The target was a zinc finger DksA/TraR C4-type domain-containing protein from Anaerolineae.

Target sequence: MNAQIDLVHMLERLISQQKVLTEQIEMEKKKVMPSPSTNQNQVDLAYDHTYRNRHSSLLENLEGRLKSVNGALKRLEEGTYGLCTNCGKVILPERLEALPDAALCMDCQRKEENEHAF

Starting binder sequence: DPTIEADPATIEELIQSLAELLYEAKKKGERSVRLELSEEDPESYLDITLDPGDSKEDIAEKLFREFRRNGPKITRKDIVRILRKLLELMRQ

In silico complex, binder last:
Amino acid sequence: MNAQIDLVHMLERLISQQKVLTEQIEMEKKKVMPSPSTNQNQVDLAYDHTYRNRHSSLLENLEGRLKSVNGALKRLEEGTYGLCTNCGKVILPERLEALPDAALCMDCQRKEENEHAF
Amino acid sequence: DPTIEADPATIEELIQSLAELLYEAKKKGERSVRLELSEEDPESYLDITLDPGDSKEDIAEKLFREFRRNGPKITRKDIVRILRKLLELMRQ
Repeated sequence: MNAQIDLVHMLERLISQQKVLTEQIEMEKKKVMPSPSTNQNQVDLAYDHTYRNRHSSLLENLEGRLKSVNGALKRLEEGTYGLCTNCGKVILPERLEALPDAALCMDCQRKEENEHAF
Repeated sequence: DPTIEADPATIEELIQSLAELLYEAKKKGERSVRLELSEEDPESYLDITLDPGDSKEDIAEKLFREFRRNGPKITRKDIVRILRKLLELMRQ
């Protein structure tokens, strides 16, 4: 019972991750936003395009991680934390300790990875 | 319906956890903490006094008493949300 999941411990970890990710996203948004216009030669335009593309990919990754953390916080509030969102099986406590935002049991995680091996 | 909104054992454990956080706030010098009961209604709140001599059990009793007074509308989800907000404030 008490060895399963300590709710406050998991809340603290998820809230910390949420704060860090939110701050990182705000920083990356500033890097992706266009600067005020300066010289518009072709080298400047190519630099701006490459810079935005690189940091947009980083931003998308961070937002995906934040979405996962927010999903876990919602599951804690609803009382479904620790249950696989695909099959309903209990997620191993050791998995949740390593990945507090885990939404899938190992079997469903492996299925997801096989279907998206690109 | 006790299966949907109020599992008494789960709610009791959550209130004990909240009391522990308030005890830590008391040790840091806080004398009162406002608990927002609803996200949609800013006038739906409880002010919890933290007297210097309060034990964790004293704070838990204050919480149980206040939550019972505001009673059947406070859910597990509400208490988890309150815990989350308090943790956010305490971690800066």

All structures and binding effects described here were computed, not measured.

## Design 1: R76K, V80K, R84F, L87E

Together, these mutations in binder helix 4 were predicted to be deleterious. In the starting binder, the first parent sequence, Arg76 hydrogen-bonded to the backbone of target Leu76, and Val80 packed against target Glu77. Arg84 formed a salt bridge with that glutamate and lay against target Ile15 and Leu73, while Leu87 covered target Leu11, Glu12 and Ile15. The variant had no reliable binding pose. Losing the salt bridge and placing a carboxylate near hydrophobic residues were plausible, but inseparable, causes.

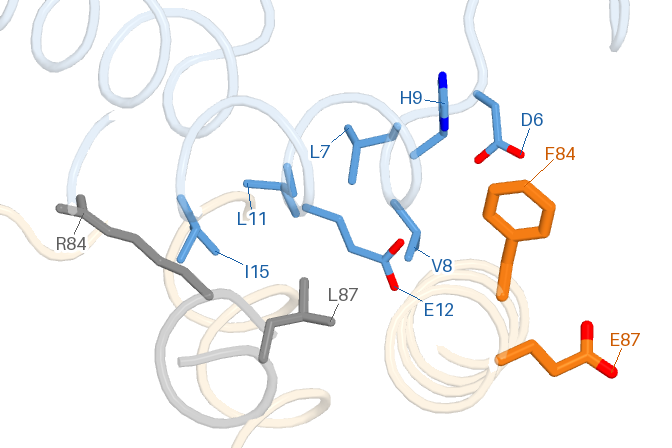
R84F and L87E overlaid on the parent pose near target Leu11, Glu12 and Ile15, with old side chains gray, new ones orange and target residues blue. Each close-up shows one of several predicted models, with close polar atoms joined by dashes; only those that persist from model to model count as bonds in the text.

## Design 2: R84W

With R84W alone, the binder was predicted to bind more weakly, and it could not be placed with confidence. Tryptophan could not replace arginine's salt bridge to target Glu77, and its rigid ring may have fitted poorly against target Ile15 and Leu73.

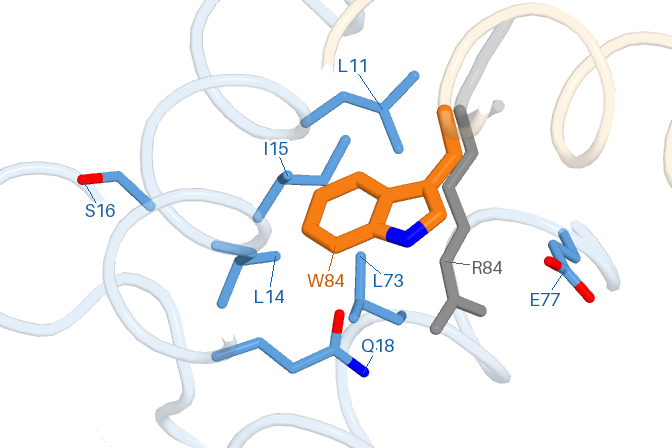
R84W overlaid on the parent pose near target Ile15, Leu73 and Glu77.

## Design 3: S17F

S17F, in binder helix 2, reduced predicted binding. The serine had only grazed target Val8. No dependable pose emerged with phenylalanine, suggesting too little room for a large ring.

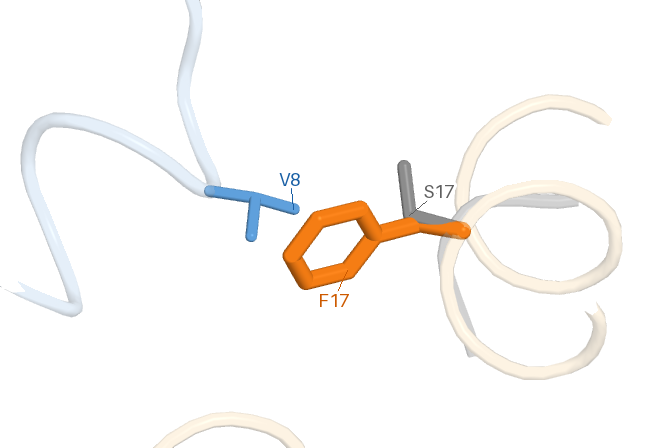
S17F overlaid on the parent pose beside target Val8.

## Design 4: R91M

R91M, near the end of binder helix 4, was predicted to be beneficial. Arginine had made only glancing contact with target Glu12 and Lys19, whereas methionine packed against target Glu12, Ile15 and Ser16. Its flexible, nonpolar chain probably extended the hydrophobic contact around Ile15. This design became the parent sequence.

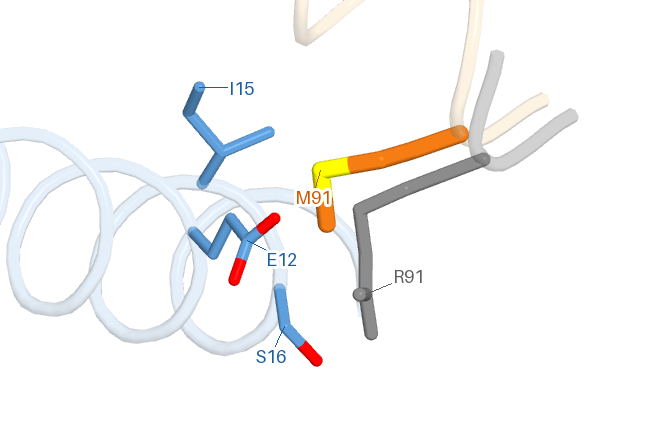
R91M with target Glu12, Ile15 and Ser16.

## Design 5: E5K, A6G

Predicted binding was essentially unchanged by E5K and A6G in binder helix 1. Glu5 had lacked a steady contact, and lysine merely brushed target Asn2 and Val90. Ala6 had lightly touched target Tyr81, Gly82, Leu83 and Val90, and glycine kept only the touch on Val90. These marginal contacts apparently mattered little, and neither mutation was kept.

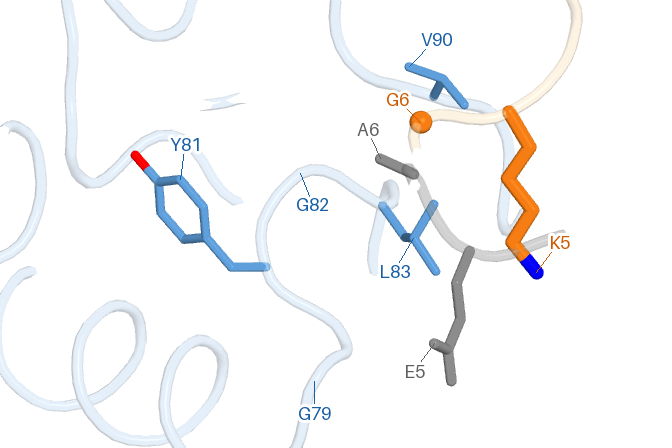
E5K and A6G near target Tyr81, Gly82, Leu83 and Val90.

## Design 6: E12D

The binder carrying E12D in helix 2 was predicted to bind more tightly. Neither glutamate nor the shorter aspartate steadily contacted the target, although binder Pro8 now packed on target Gly79. Any benefit was presumably indirect. The mutation was carried forward.

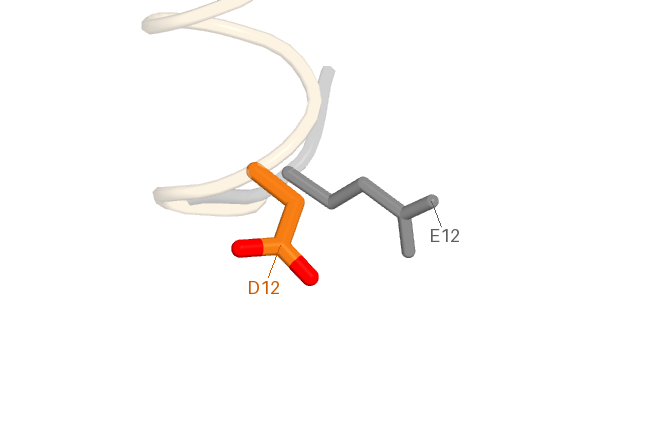
E12D, with no target residue near enough to draw.

## Design 7: A25H, Y45V, I74P, I82L

This combination improved predicted binding. The mutations lay in binder helix 2, strand 2, a loop and helix 4, respectively, and none held a target contact before or after. Binder Pro8 also lost its packing on target Gly79, so the contacts did not explain the gain. All four entered the parent sequence.

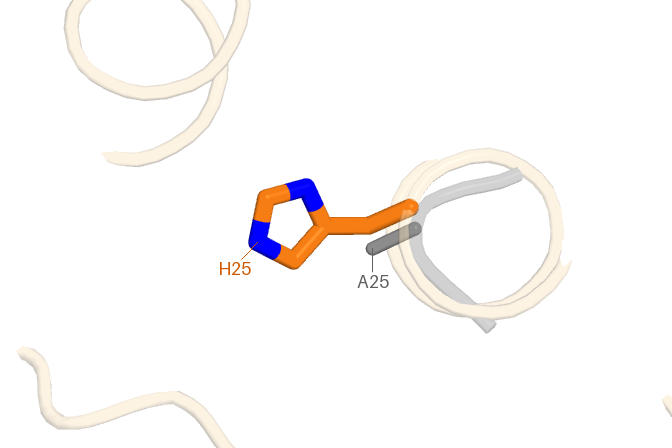
A25H, with no target residue within drawing range.

## Design 8: L83M

L83M, in binder helix 4, was predicted to be deleterious. Leucine had packed on target Val8, whereas methionine packed on target Leu11. Binder Val80 also reached that leucine, and binder Arg76 reached target Gly79. Branched leucine may have fitted the surface better despite these additions, and it was retained.

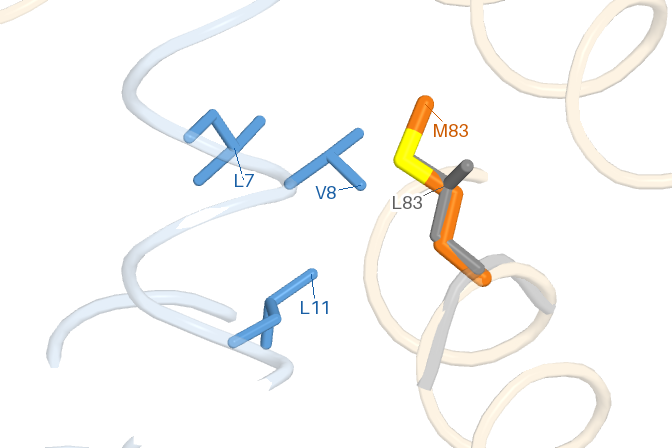
L83M with target Leu7, Val8 and Leu11.

## Design 9: T10V, S17D

Predicted binding improved with T10V and S17D in binder helix 2. Position 10 made no steady contact either way, but Asp17 packed against target Val8, which serine had only skimmed. Elsewhere, binder Arg76 gained hydrogen bonds to the backbone of target Leu76 and Glu77, while binder Leu14 left target Leu7. A small shift in docking may have been responsible, though neither mutation was tested alone. Both were carried forward.

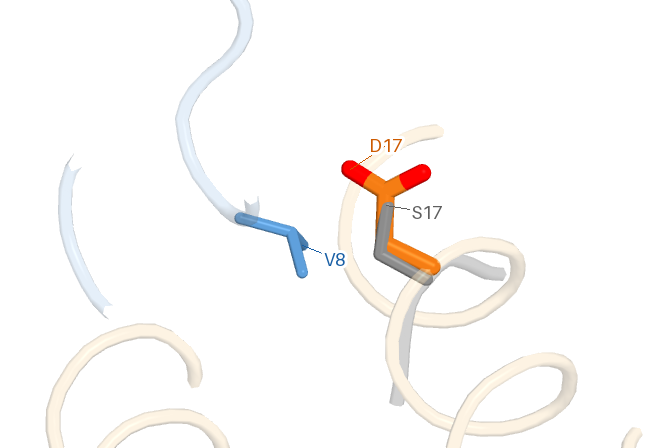
S17D beside target Val8.

## Design 10: R84M

R84M was predicted to be neutral. Methionine gave up the salt bridge to target Glu77, but preserved packing on target Ile15 and Leu73 and added target Leu11. Binder Leu83 also packed on Leu11, and binder Lys77 replaced Val80 against target Glu77. Extra nonpolar contact apparently offset the lost charge pair, suggesting that tryptophan's difficulty had been its shape. The parent sequence kept arginine.

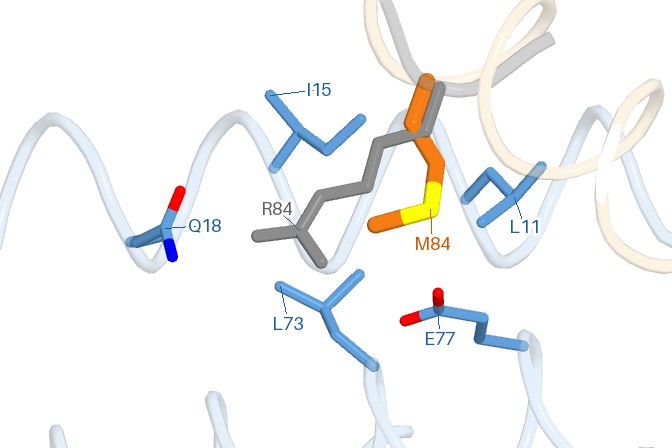
R84M with target Leu11, Ile15, Leu73 and Glu77.

## Design 11: V80M, R84V, L87I, E88A

With these helix 4 mutations, the binder was predicted to bind more weakly. Met80 packed on target Leu7, Leu11 and Leu76 instead of Glu77, which binder Lys77 now contacted. Ile87 kept leucine's partners and added target Glu12. However, Val84 retained only target Ile15, losing Leu73 and the salt bridge, and Ala88 scarcely reached Ile15, where glutamate had packed. Shortening positions 84 and 88 may have outweighed the gains, and the set was discarded.

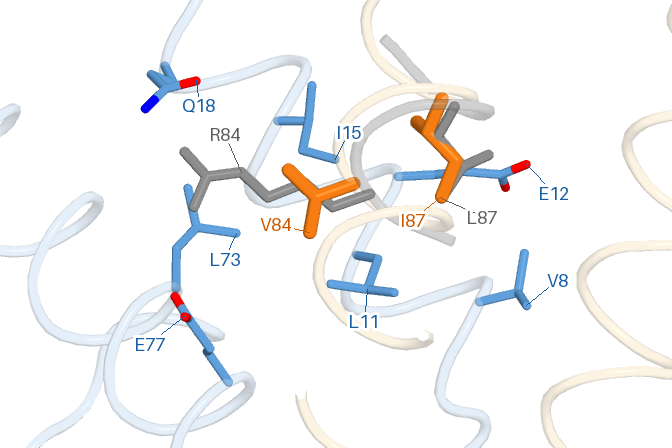
R84V and L87I near target Leu11, Ile15, Leu73 and Glu77.

## Design 12: R76M, R84Y

Predicted binding fell sharply with R76M and R84Y, and no credible pose remained. In the parent sequence, Arg76 hydrogen-bonded to the backbone of target Leu76, Glu77 and Glu78, which a methionine side chain could not do. Tyr84 removed the salt bridge and again put a ring beside target Ile15 and Leu73. Either mutation could have contributed.

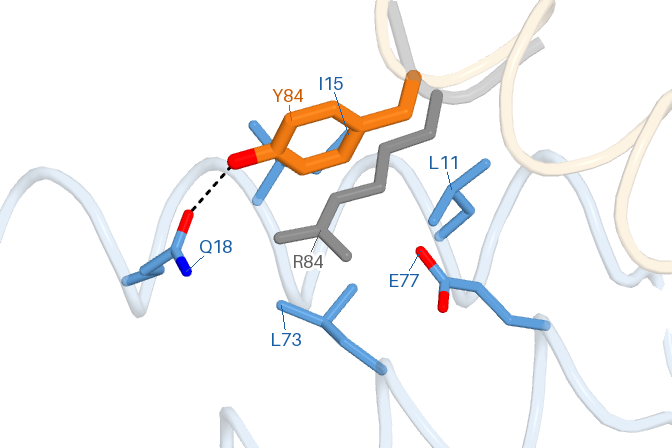
R84Y near target Ile15, Leu73 and Glu77.

## Design 13: E5A, K77N, L83E, L87I

This set was predicted to be strongly deleterious, and its docking was uncertain. Binder Glu5 had only grazed target Glu78, and binder Lys77 had grazed target Glu77 and Glu78. Leu87 had packed on target Leu11 and Ile15, while Leu83 sat loosely by target Leu7, Val8 and Leu11. A charge facing that hydrophobic patch made L83E a likely, though unproven, cause.

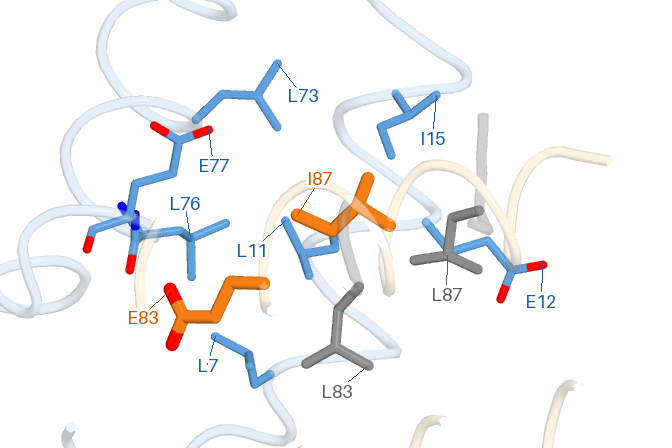
L83E and L87I overlaid on the parent pose near target Leu7, Leu11 and Ile15.

## Design 14: S55T, K77R

S55T and K77R left predicted binding about the same. Binder loop position 55 made no steady contact with either side chain. Arg77 turned lysine's faint contact into a hydrogen bond to the backbone of target Glu77, perhaps too exposed to solvent to add much. Neither mutation was adopted.

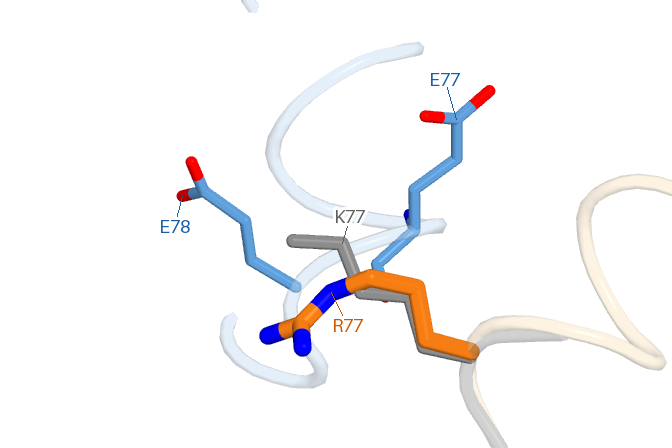
K77R beside target Glu77 and Glu78.

## Design 15: R76L, L87I, E88D, Q92K

The binder bearing these mutations was predicted to bind much more weakly. Leucine at binder position 76 lost the backbone hydrogen bonds and only brushed target Glu77, Glu78 and Gly79. Ile87 added target Glu12, Asp88 traded packing on target Ile15 for a salt bridge with Lys19, and Lys92 lost glutamine's slight contact with that lysine. Binder Leu14, Val80 and Leu83 gained packing, while Leu21 left target Val8. The gains seemingly could not compensate for the losses, most plausibly that of Arg76.

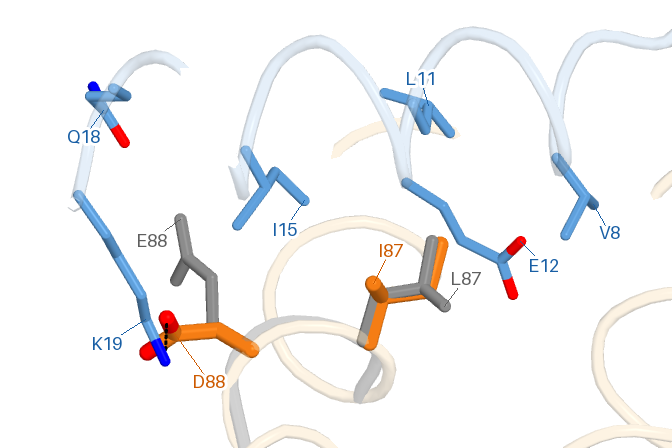
L87I and E88D near target Leu11, Glu12, Ile15 and Lys19.

## Design 16: R76N

R76N by itself greatly reduced predicted binding. Asparagine lost the hydrogen bonds to target Leu76, Glu77 and Glu78 and only grazed Gly79. Binder Pro2 and Val80 gained packing on target Glu78 and Leu76, respectively, while binder Leu21 left target Val8. The target helix ended at Glu78, where backbone carbonyls would lack helical partners. Arginine probably capped them through a combination of reach, positive charge and hydrogen-bond donors that asparagine, lysine, methionine and leucine could not match.

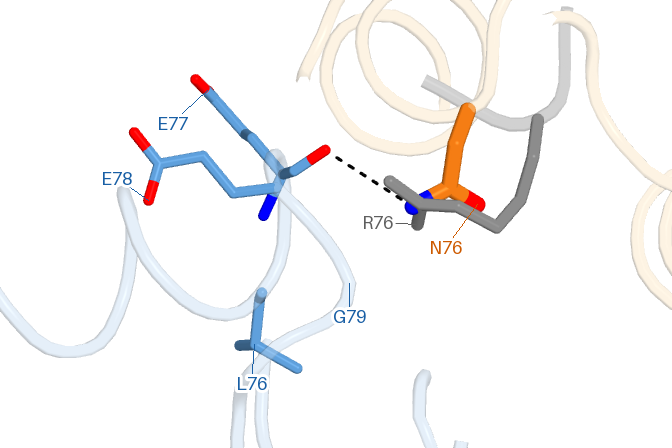
R76N near target Leu76, Glu77, Glu78 and Gly79.

## What the predictions favored

The best was design 9, which carried T10V, E12D, S17D, A25H, Y45V, I74P, I82L and R91M. It had a confidently modelled interface and was predicted to bind far more tightly than the starting binder.

Final binder sequence: DPTIEADPAVIDELIQDLAELLYEHKKKGERSVRLELSEEDPESVLDITLDPGDSKEDIAEKLFREFRRNGPKPTRKDIVRLLRKLLELMMQ

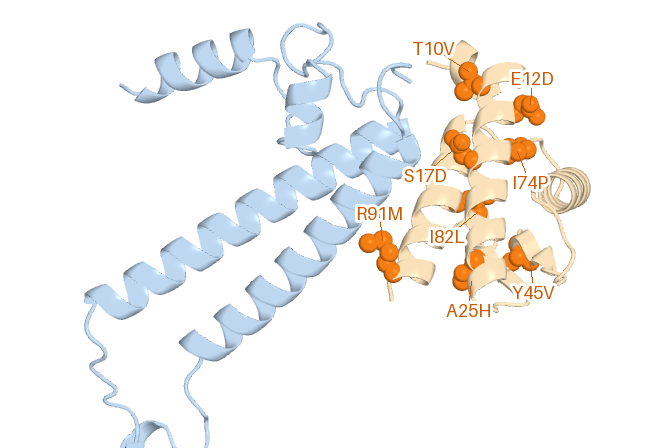
The final complex, with the target pale blue, the binder pale orange and mutated side chains as orange spheres.

Binder helix 4 carried most of the interface. The predictions favored arginine at position 76, bonded to the backbone at the target's helix end, with Val80, Arg81 and Arg84 gathered around target Glu77 and both Arg81 and Arg84 forming salt bridges to it. Position 84 suited a long, flexible chain, arginine or methionine, lying against target Ile15 and Leu73.

Along the target's first helix, the models preferred leucine at binder positions 83 and 87 and methionine at 91, whose backbone also hydrogen-bonded to target Lys19. Binder Glu88 added packing on target Ile15, while Asp17 and Leu21 covered target Val8.

The predictions argued most clearly against replacing binder Arg76, placing large rings at 17 or 84, or putting methionine at 83. On evidence from combined mutations only, they also disfavored shortening 84 and 88 or introducing glutamate at 83 or 87, opposite the target's hydrophobic patch.